Mutating a nanobody against a GrpB family protein

The starting design is a nanobody (VHH) modelled against a GrpB family protein from Mammaliicoccus sciuri, where it sits on a mostly helical stretch near the end of the target chain. All structures and binding outcomes here come from computation, and none has been measured.

Target sequence: KGLIKIKKVNIEKYNLYWVNLFAKESNNIKSIFGDELHSIHHIGSTSIPHISAKPIIDIMPIVNNIDNVDKYNHDFEKFDYDVHGEYGIVNRRYFTKLDKETNKKLYHVHVYDCKDDKNINRHLAFRDFLIEFPEVAK

Starting nanobody: QVQLQESGGGLVQPGGSLRLSCIASGRTSEINIVGWFRQVPGKERTFVSGILWSGGFTYYVNSVKGRFTISRDRAKNTVYLQMNSLKPEDTAVYYCAASRRGSPNRYWGQGTQVTVSS

In silico complex, binder last:
Amino acid sequence: KGLIKIKKVNIEKYNLYWVNLFAKESNNIKSIFGDELHSIHHIGSTSIPHISAKPIIDIMPIVNNIDNVDKYNHDFEKFDYDVHGEYGIVNRRYFTKLDKETNKKLYHVHVYDCKDDKNINRHLAFRDFLIEFPEVAK
Amino acid sequence: QVQLQESGGGLVQPGGSLRLSCIASGRTSEINIVGWFRQVPGKERTFVSGILWSGGFTYYVNSVKGRFTISRDRAKNTVYLQMNSLKPEDTAVYYCAASRRGSPNRYWGQGTQVTVSS
């Protein structure tokens, strides 16, 4: 909903290359978290075929214990991420990465504890509703 | 192979309430999201509200938020739409729809008429 209300933003038609960007960056995040990683998901508007979106890849790693995630902040910085902590959502960890060639926002990473069903399901339900009921985006 | 049957429509005065039901039968194990749509003659069906079958998350369009509540009864394979504070603008044929995970293909009911008029 918030994405479709933003006027004058740079939106693009669905691009299958977004799947490749997600796959490549998810491998980097897997290498950072190792055994801490429970699962990893492509979320947000670039994960929904057939809709226009800002070309930002939203990634949701789910971890076994959110309290452990701060130990990996330096590892994220080695992959050119900015570290934002909770950034307004209690018990989330948020990281962002710019495309160093264009200096445009490229990846937003939202980390949640595997027990945080509310936040996890909110992201997945949004994606599922828009894939299955694309009329919602209109 | 999934059949959906709506009920509960009718005539009601502005400010009134109605509860719609959608009973699913057949191969219901494939259902992921159940939603309500409505259609005014001469216009396309528009989404009203939806519910995730297994997890129970709900979504509402802004025009009904706070007035309509979607819910489900897993034992009865039934989804409900409680419609409170009804307005003449809510007058439409209401359709139940069910989707399969990851697919735009849907099963539809036959619809139930809701008329809000003084």

Residues are numbered sequentially along each chain, not by an antibody convention. The target's Phe133, in a short loop between helices, is surrounded by the nanobody's Ile33 (CDR1), Phe37 and Phe47 (framework), and Ser99 and Arg106 (CDR3). Beside it, the target's Glu132 takes hydrogen bonds from the nanobody's Asn32, Ser99, Gly102 and Arg106. CDR2 rests against the target's Ala125, Phe129 and Val136. Each trial mutates the current lead, at first the starting design, and is compared with it.

The first trial is G102N, in CDR3, where the glycine backbone hydrogen-bonds to the target's Glu132. The mutation is predicted to be harmful and is dropped. The variant has no reliable placement on the target, so its contacts are unknown. Glycine allows backbone angles that other residues find costly, and the loop may need them here.

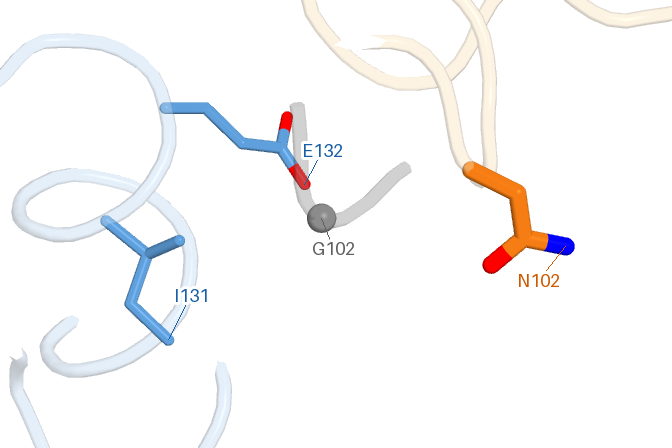
G102N overlaid on the earlier pose near Ile131 and Glu132, with the old side chain in gray, the new one in orange and target residues in blue. Each close-up shows one of several predicted models, with close polar atoms joined by dashes; the text goes by what most predictions agree on, which may be fewer bonds.

Trial 2, P104N, replaces a CDR3 proline that only grazes the target's Glu132. Computed binding goes down, and the binding mode becomes uncertain. So faint a contact hardly explains the loss, but the proline ring may help hold the loop in shape.

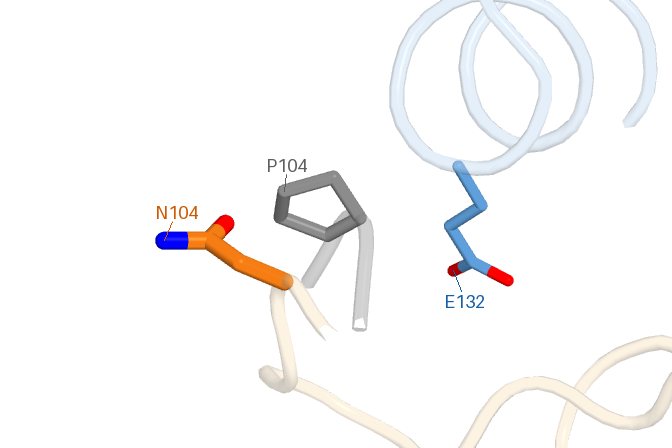
P104N overlaid on the earlier pose, beside the target's Glu132.

Trial 3 is Y59N, in CDR2, where the tyrosine lies against the target's Phe129 and Val136. Predicted affinity is higher, and this variant becomes the current lead. Asn59 keeps the contact with Phe129 but loses Val136. Elsewhere, the nanobody's Asn32 gains a hydrogen bond to the target's Asp128, and its Arg101 comes close to the like-charged Arg127. The smaller side chain may let the nanobody settle differently along the helix.

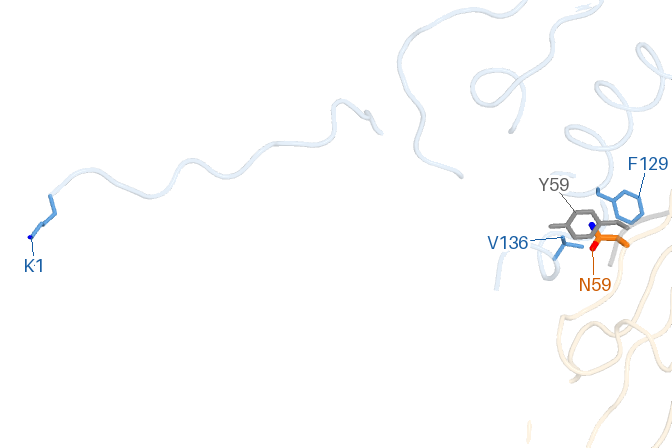
Y59N with the target's Lys1, Phe129 and Val136.

In trial 4, F57L alters a CDR2 ring that, in the current lead, covers the target's Asn121, Arg122 and Ala125. Computed binding falls sharply, and the model cannot place the variant with confidence. Leucine is also hydrophobic, so the likely requirement is the broad, flat face of the ring.

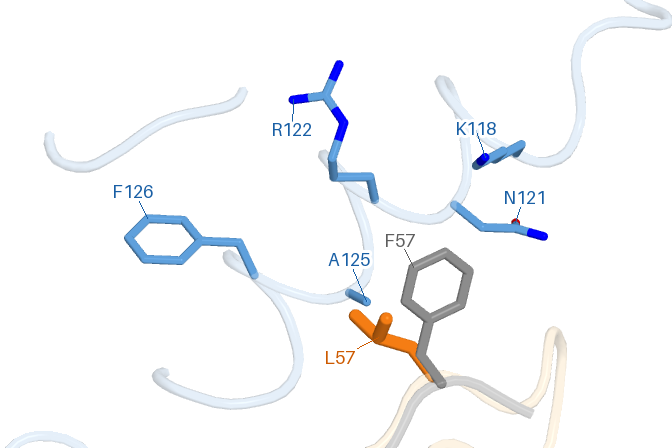
F57L with the target's Lys118, Asn121, Arg122, Ala125 and Phe126.

Trial 5 makes I33R in CDR1. The isoleucine nestles among the target's Asp128, Phe129, Glu132 and Phe133. This mutation is predicted to be very harmful, leaving no dependable model of the complex. The nearby acids might seem to invite arginine, but a long, charged side chain probably fits poorly against the phenylalanine rings.

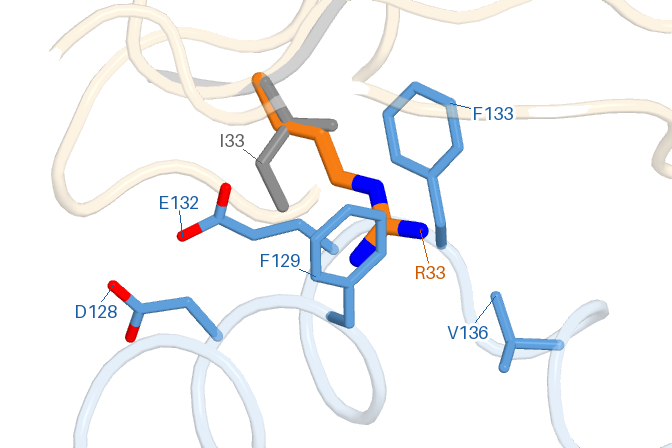
I33R overlaid on the earlier pose among the target's Asp128, Phe129, Glu132, Phe133 and Val136.

Trial 6, G102D, returns to the glycine whose backbone bonds to the target's Glu132. Predicted affinity is much lower, with no settled binding mode. As with asparagine, adding a side chain may strain the loop, and aspartate would also bring a negative charge close to the glutamate.

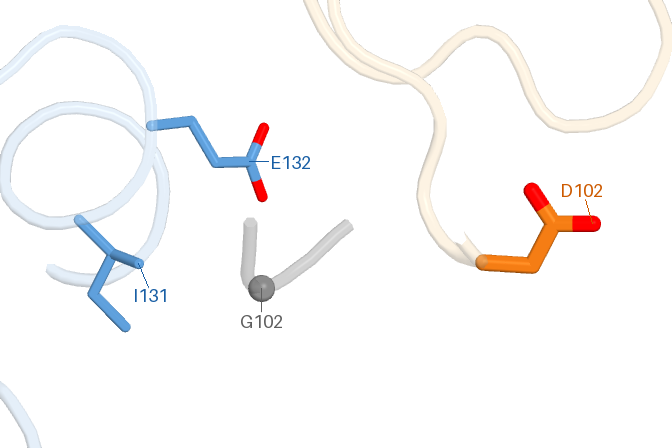
G102D overlaid on the earlier pose near the target's Ile131 and Glu132.

Trial 7 is R101K, in CDR3. The arginine forms a salt bridge with the target's Asp128 while lying near its Arg127. Computed binding drops steeply. Lys101 only brushes the target's Glu132 and the salt bridge is gone, although the nanobody's Leu52 now rests on the target's Ala125. Charge alone seems insufficient: the reach and forked tip of arginine may be needed to engage Asp128.

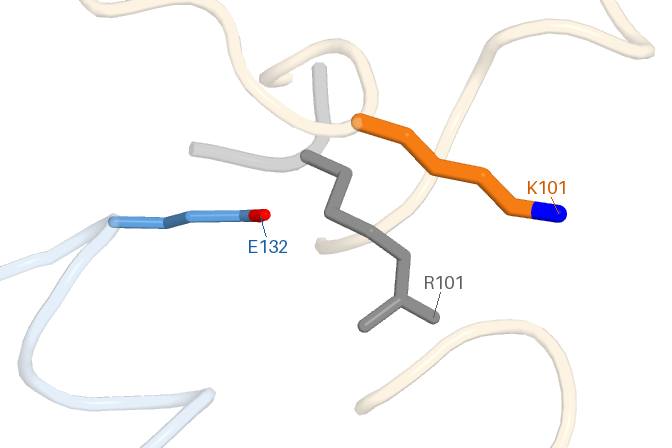
R101K near the target's Glu132, with the old binder overlaid on the new pose.

In trial 8, P104G removes the proline ring, which in the current lead lightly touches the target's Ile131 and Glu132. The result is a large fall in predicted affinity and an uncertain placement. Asparagine and glycine both free a backbone that proline restrains, which suggests that this residue serves mainly to stiffen CDR3.

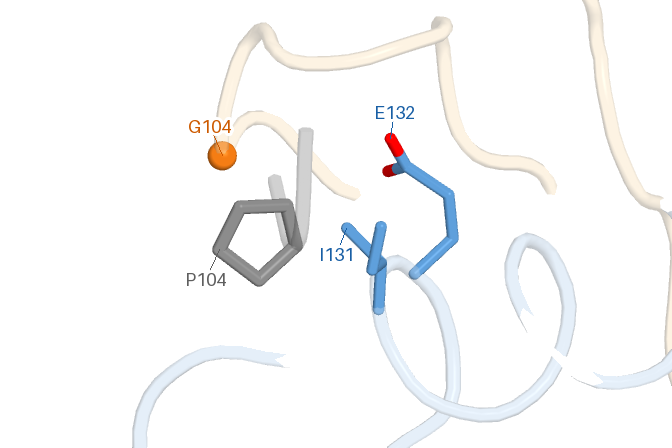
P104G with the target's Ile131 and Glu132.

Trial 9 changes the neighboring serine with S103D. It too has only glancing contact with the target's Ile131 and Glu132. The mutation is predicted to be strongly harmful, and no convincing complex emerges. The old contacts say little about why, though an added acid may be unwelcome on a loop facing the target's Asp128, Glu132 and Glu135.

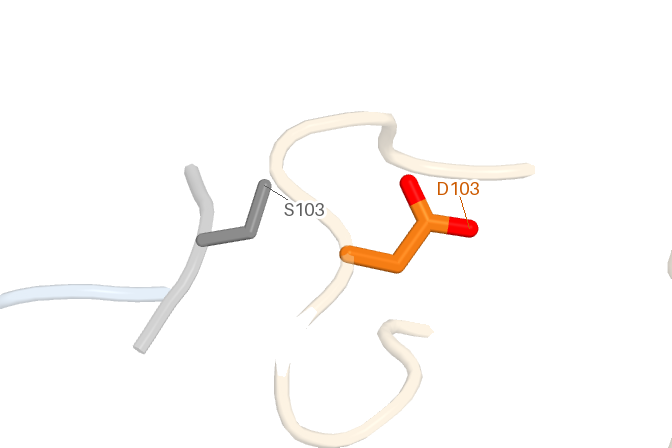
S103D overlaid on the earlier pose, with no target residue close enough to be drawn.

Trial 10 is R106Q. This CDR3 arginine hydrogen-bonds to the backbone of the target's Glu132, lies along Phe133 and forms a salt bridge with Glu135. Computed binding goes down a long way, and the variant's position on the target is unresolved. Glutamine can donate hydrogen bonds, but it is shorter and neutral, so it probably cannot fill all these roles.

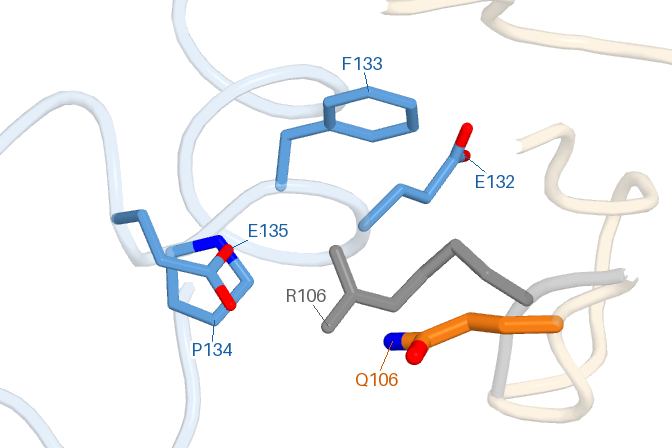
R106Q overlaid on the earlier pose beside the target's Glu132, Phe133, Pro134 and Glu135.

Trial 11, I33D, revisits the isoleucine lodged among the target's Asp128, Phe129, Glu132 and Phe133. Predicted affinity is far lower, without a trustworthy arrangement of the two proteins. Charges of either sign have now fared badly here, pointing to a need for a nonpolar side chain. Aspartate would also face repulsion from the target's acids.

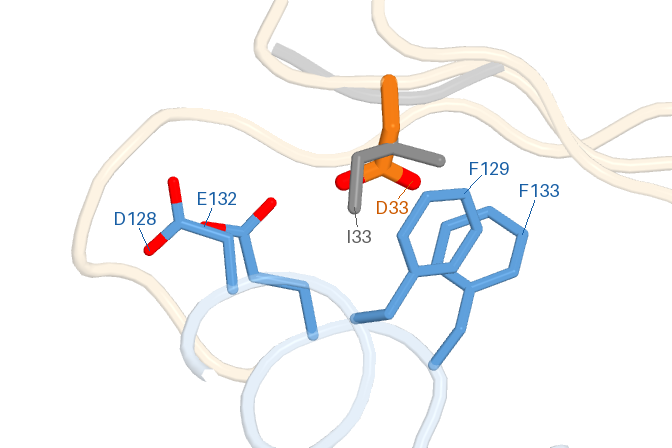
I33D overlaid on the earlier pose among the target's Asp128, Phe129, Glu132 and Phe133.

In trial 12, S99R replaces a CDR3 serine that hydrogen-bonds to the target's Glu132 and fits against both that residue and Phe133. The mutation is predicted to do considerable harm, and the new contacts cannot be assigned reliably. Arginine could in principle pair with the glutamate, but there is probably too little room for it.

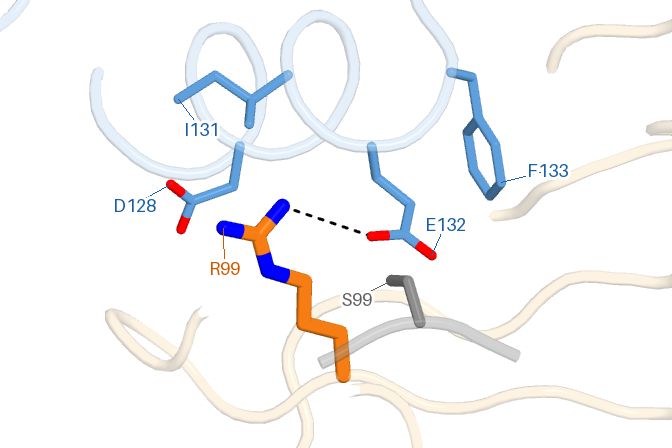
S99R with the target's Asp128, Ile131, Glu132 and Phe133.

Trial 13, F57A, trims the ring over the target's Asn121, Arg122 and Ala125 to a methyl group. Computed binding is greatly reduced, and the docking is uncertain. This agrees with the leucine result, since neither smaller side chain is likely to cover the same stretch of helix.

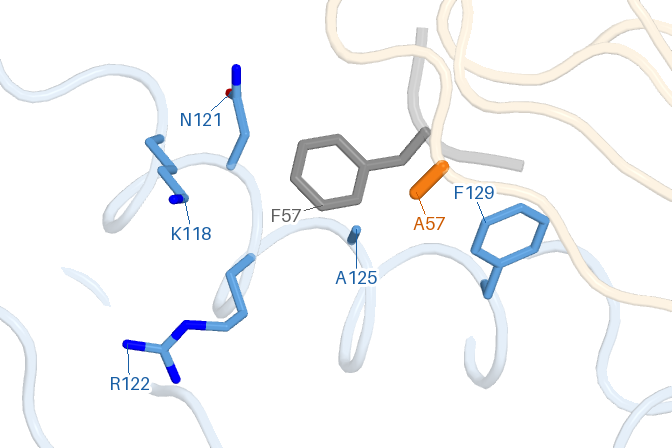
F57A with the target's Lys118, Asn121, Arg122, Ala125 and Phe129.

Trial 14 is R106M, at the arginine that links the target's Glu132 backbone, Phe133 and Glu135. Predicted affinity falls heavily, again with no clear binding mode. Methionine could lie along the phenylalanine but, like glutamine, cannot form the salt bridge. Together the two variants suggest that the charged guanidinium group matters.

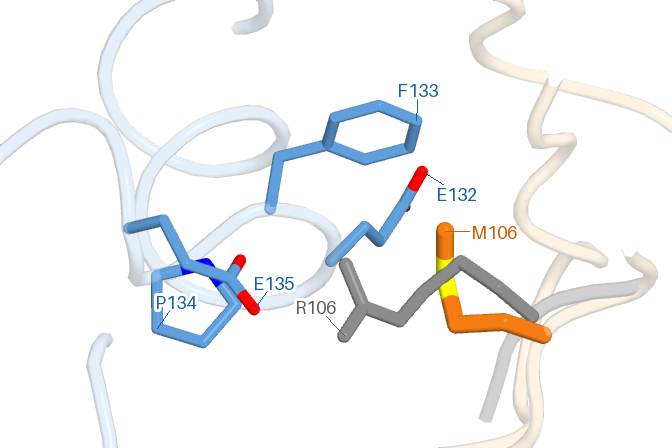
R106M overlaid on the earlier pose beside the target's Glu132, Phe133, Pro134 and Glu135.

Trial 15 makes L52F in CDR2, where the leucine just reaches the target's Ala125 and Phe129. Computed binding goes up, and the variant, which retains Y59N, becomes the current lead. Phe52 spreads across the target's Asn121, Leu124, Ala125 and Asp128, while the nanobody's Asn59 gains contact with Val136. The ring probably fills space that leucine left open, helped by the small size of Ala125.

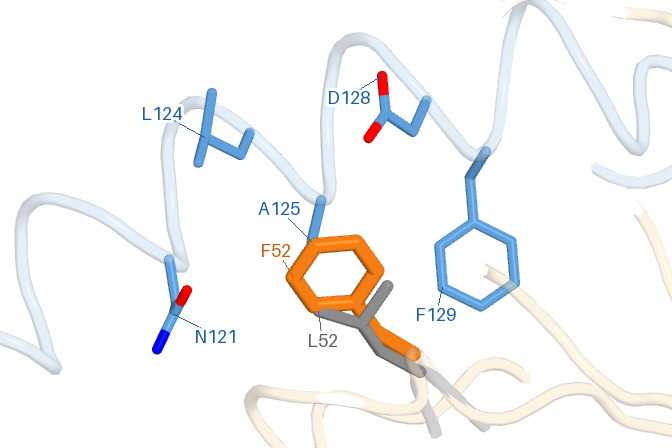
L52F with the target's Asn121, Leu124, Ala125, Asp128 and Phe129.

In trial 16, A97L enlarges an alanine at the base of CDR3 that touches the target's Phe133. This is predicted to be very harmful, and the variant finds no well-defined seat. The space around Phe133 is probably full already, so extra bulk would crowd the ring.

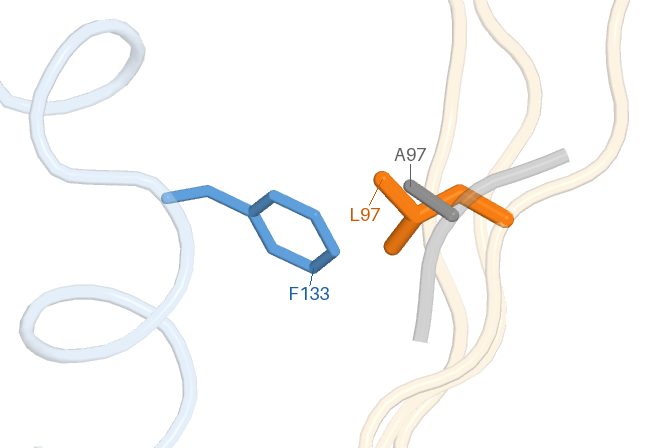
A97L with the target's Phe133.

Trial 17 applies F57A to the lead that now carries Phe52. Here Phe57 still covers the target's Asn121, Arg122 and Ala125. Predicted affinity is much lower, and the placement is again doubtful. The ring at 52 apparently cannot stand in for the ring at 57, although both touch Asn121 and Ala125.

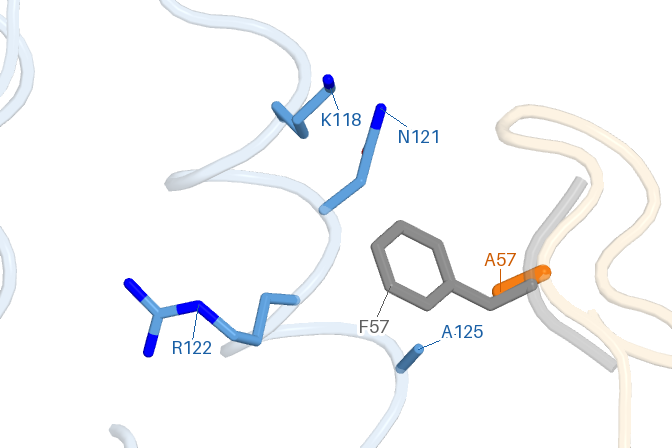
F57A overlaid on the earlier pose near the target's Lys118, Asn121, Arg122 and Ala125.

The best design overall is L52F+Y59N, from trial 15. Its predicted binding is far better than that of the starting design, though the modelled interface is only moderately confident.

Final nanobody: QVQLQESGGGLVQPGGSLRLSCIASGRTSEINIVGWFRQVPGKERTFVSGIFWSGGFTNYVNSVKGRFTISRDRAKNTVYLQMNSLKPEDTAVYYCAASRRGSPNRYWGQGTQVTVSS

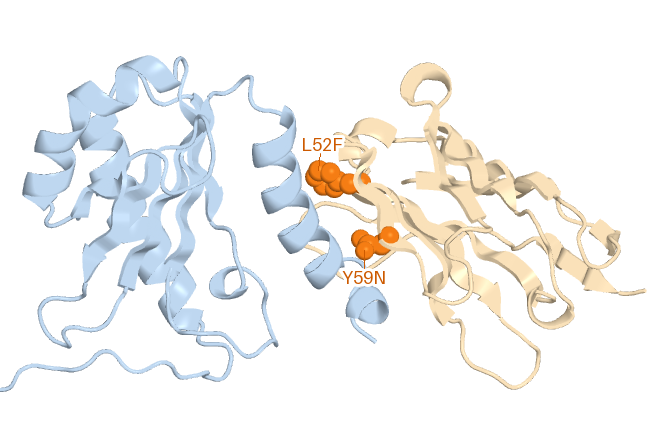
The whole final complex, with the target in pale blue, the nanobody in pale orange and the side chains at 52 and 59 as orange spheres.

On this target, the predictions favor a close, largely nonpolar fit around Phe133 and Phe129. The nanobody supplies it with Ile33, a small Ala97 and the framework's Phe37 and Phe47, although the framework pair was never varied. Along the target helix from Asn121 to Asp128, they favor aromatic rings at both nanobody positions 52 and 57, with asparagine preferred to tyrosine at 59.

The target's acids call for well-placed partners: Arg101 for Asp128, Arg106 for Glu135, Asn32 for Asp128 and Glu132, and Ser99 and the Gly102 backbone for Glu132. Gly102 and Pro104 appear to maintain the loop that presents several of these. The predictions argue against charge at 33, bulk at 97 or 99, smaller side chains at 57, acids at 102 or 103, and replacing either arginine, even with lysine in the case of Arg101.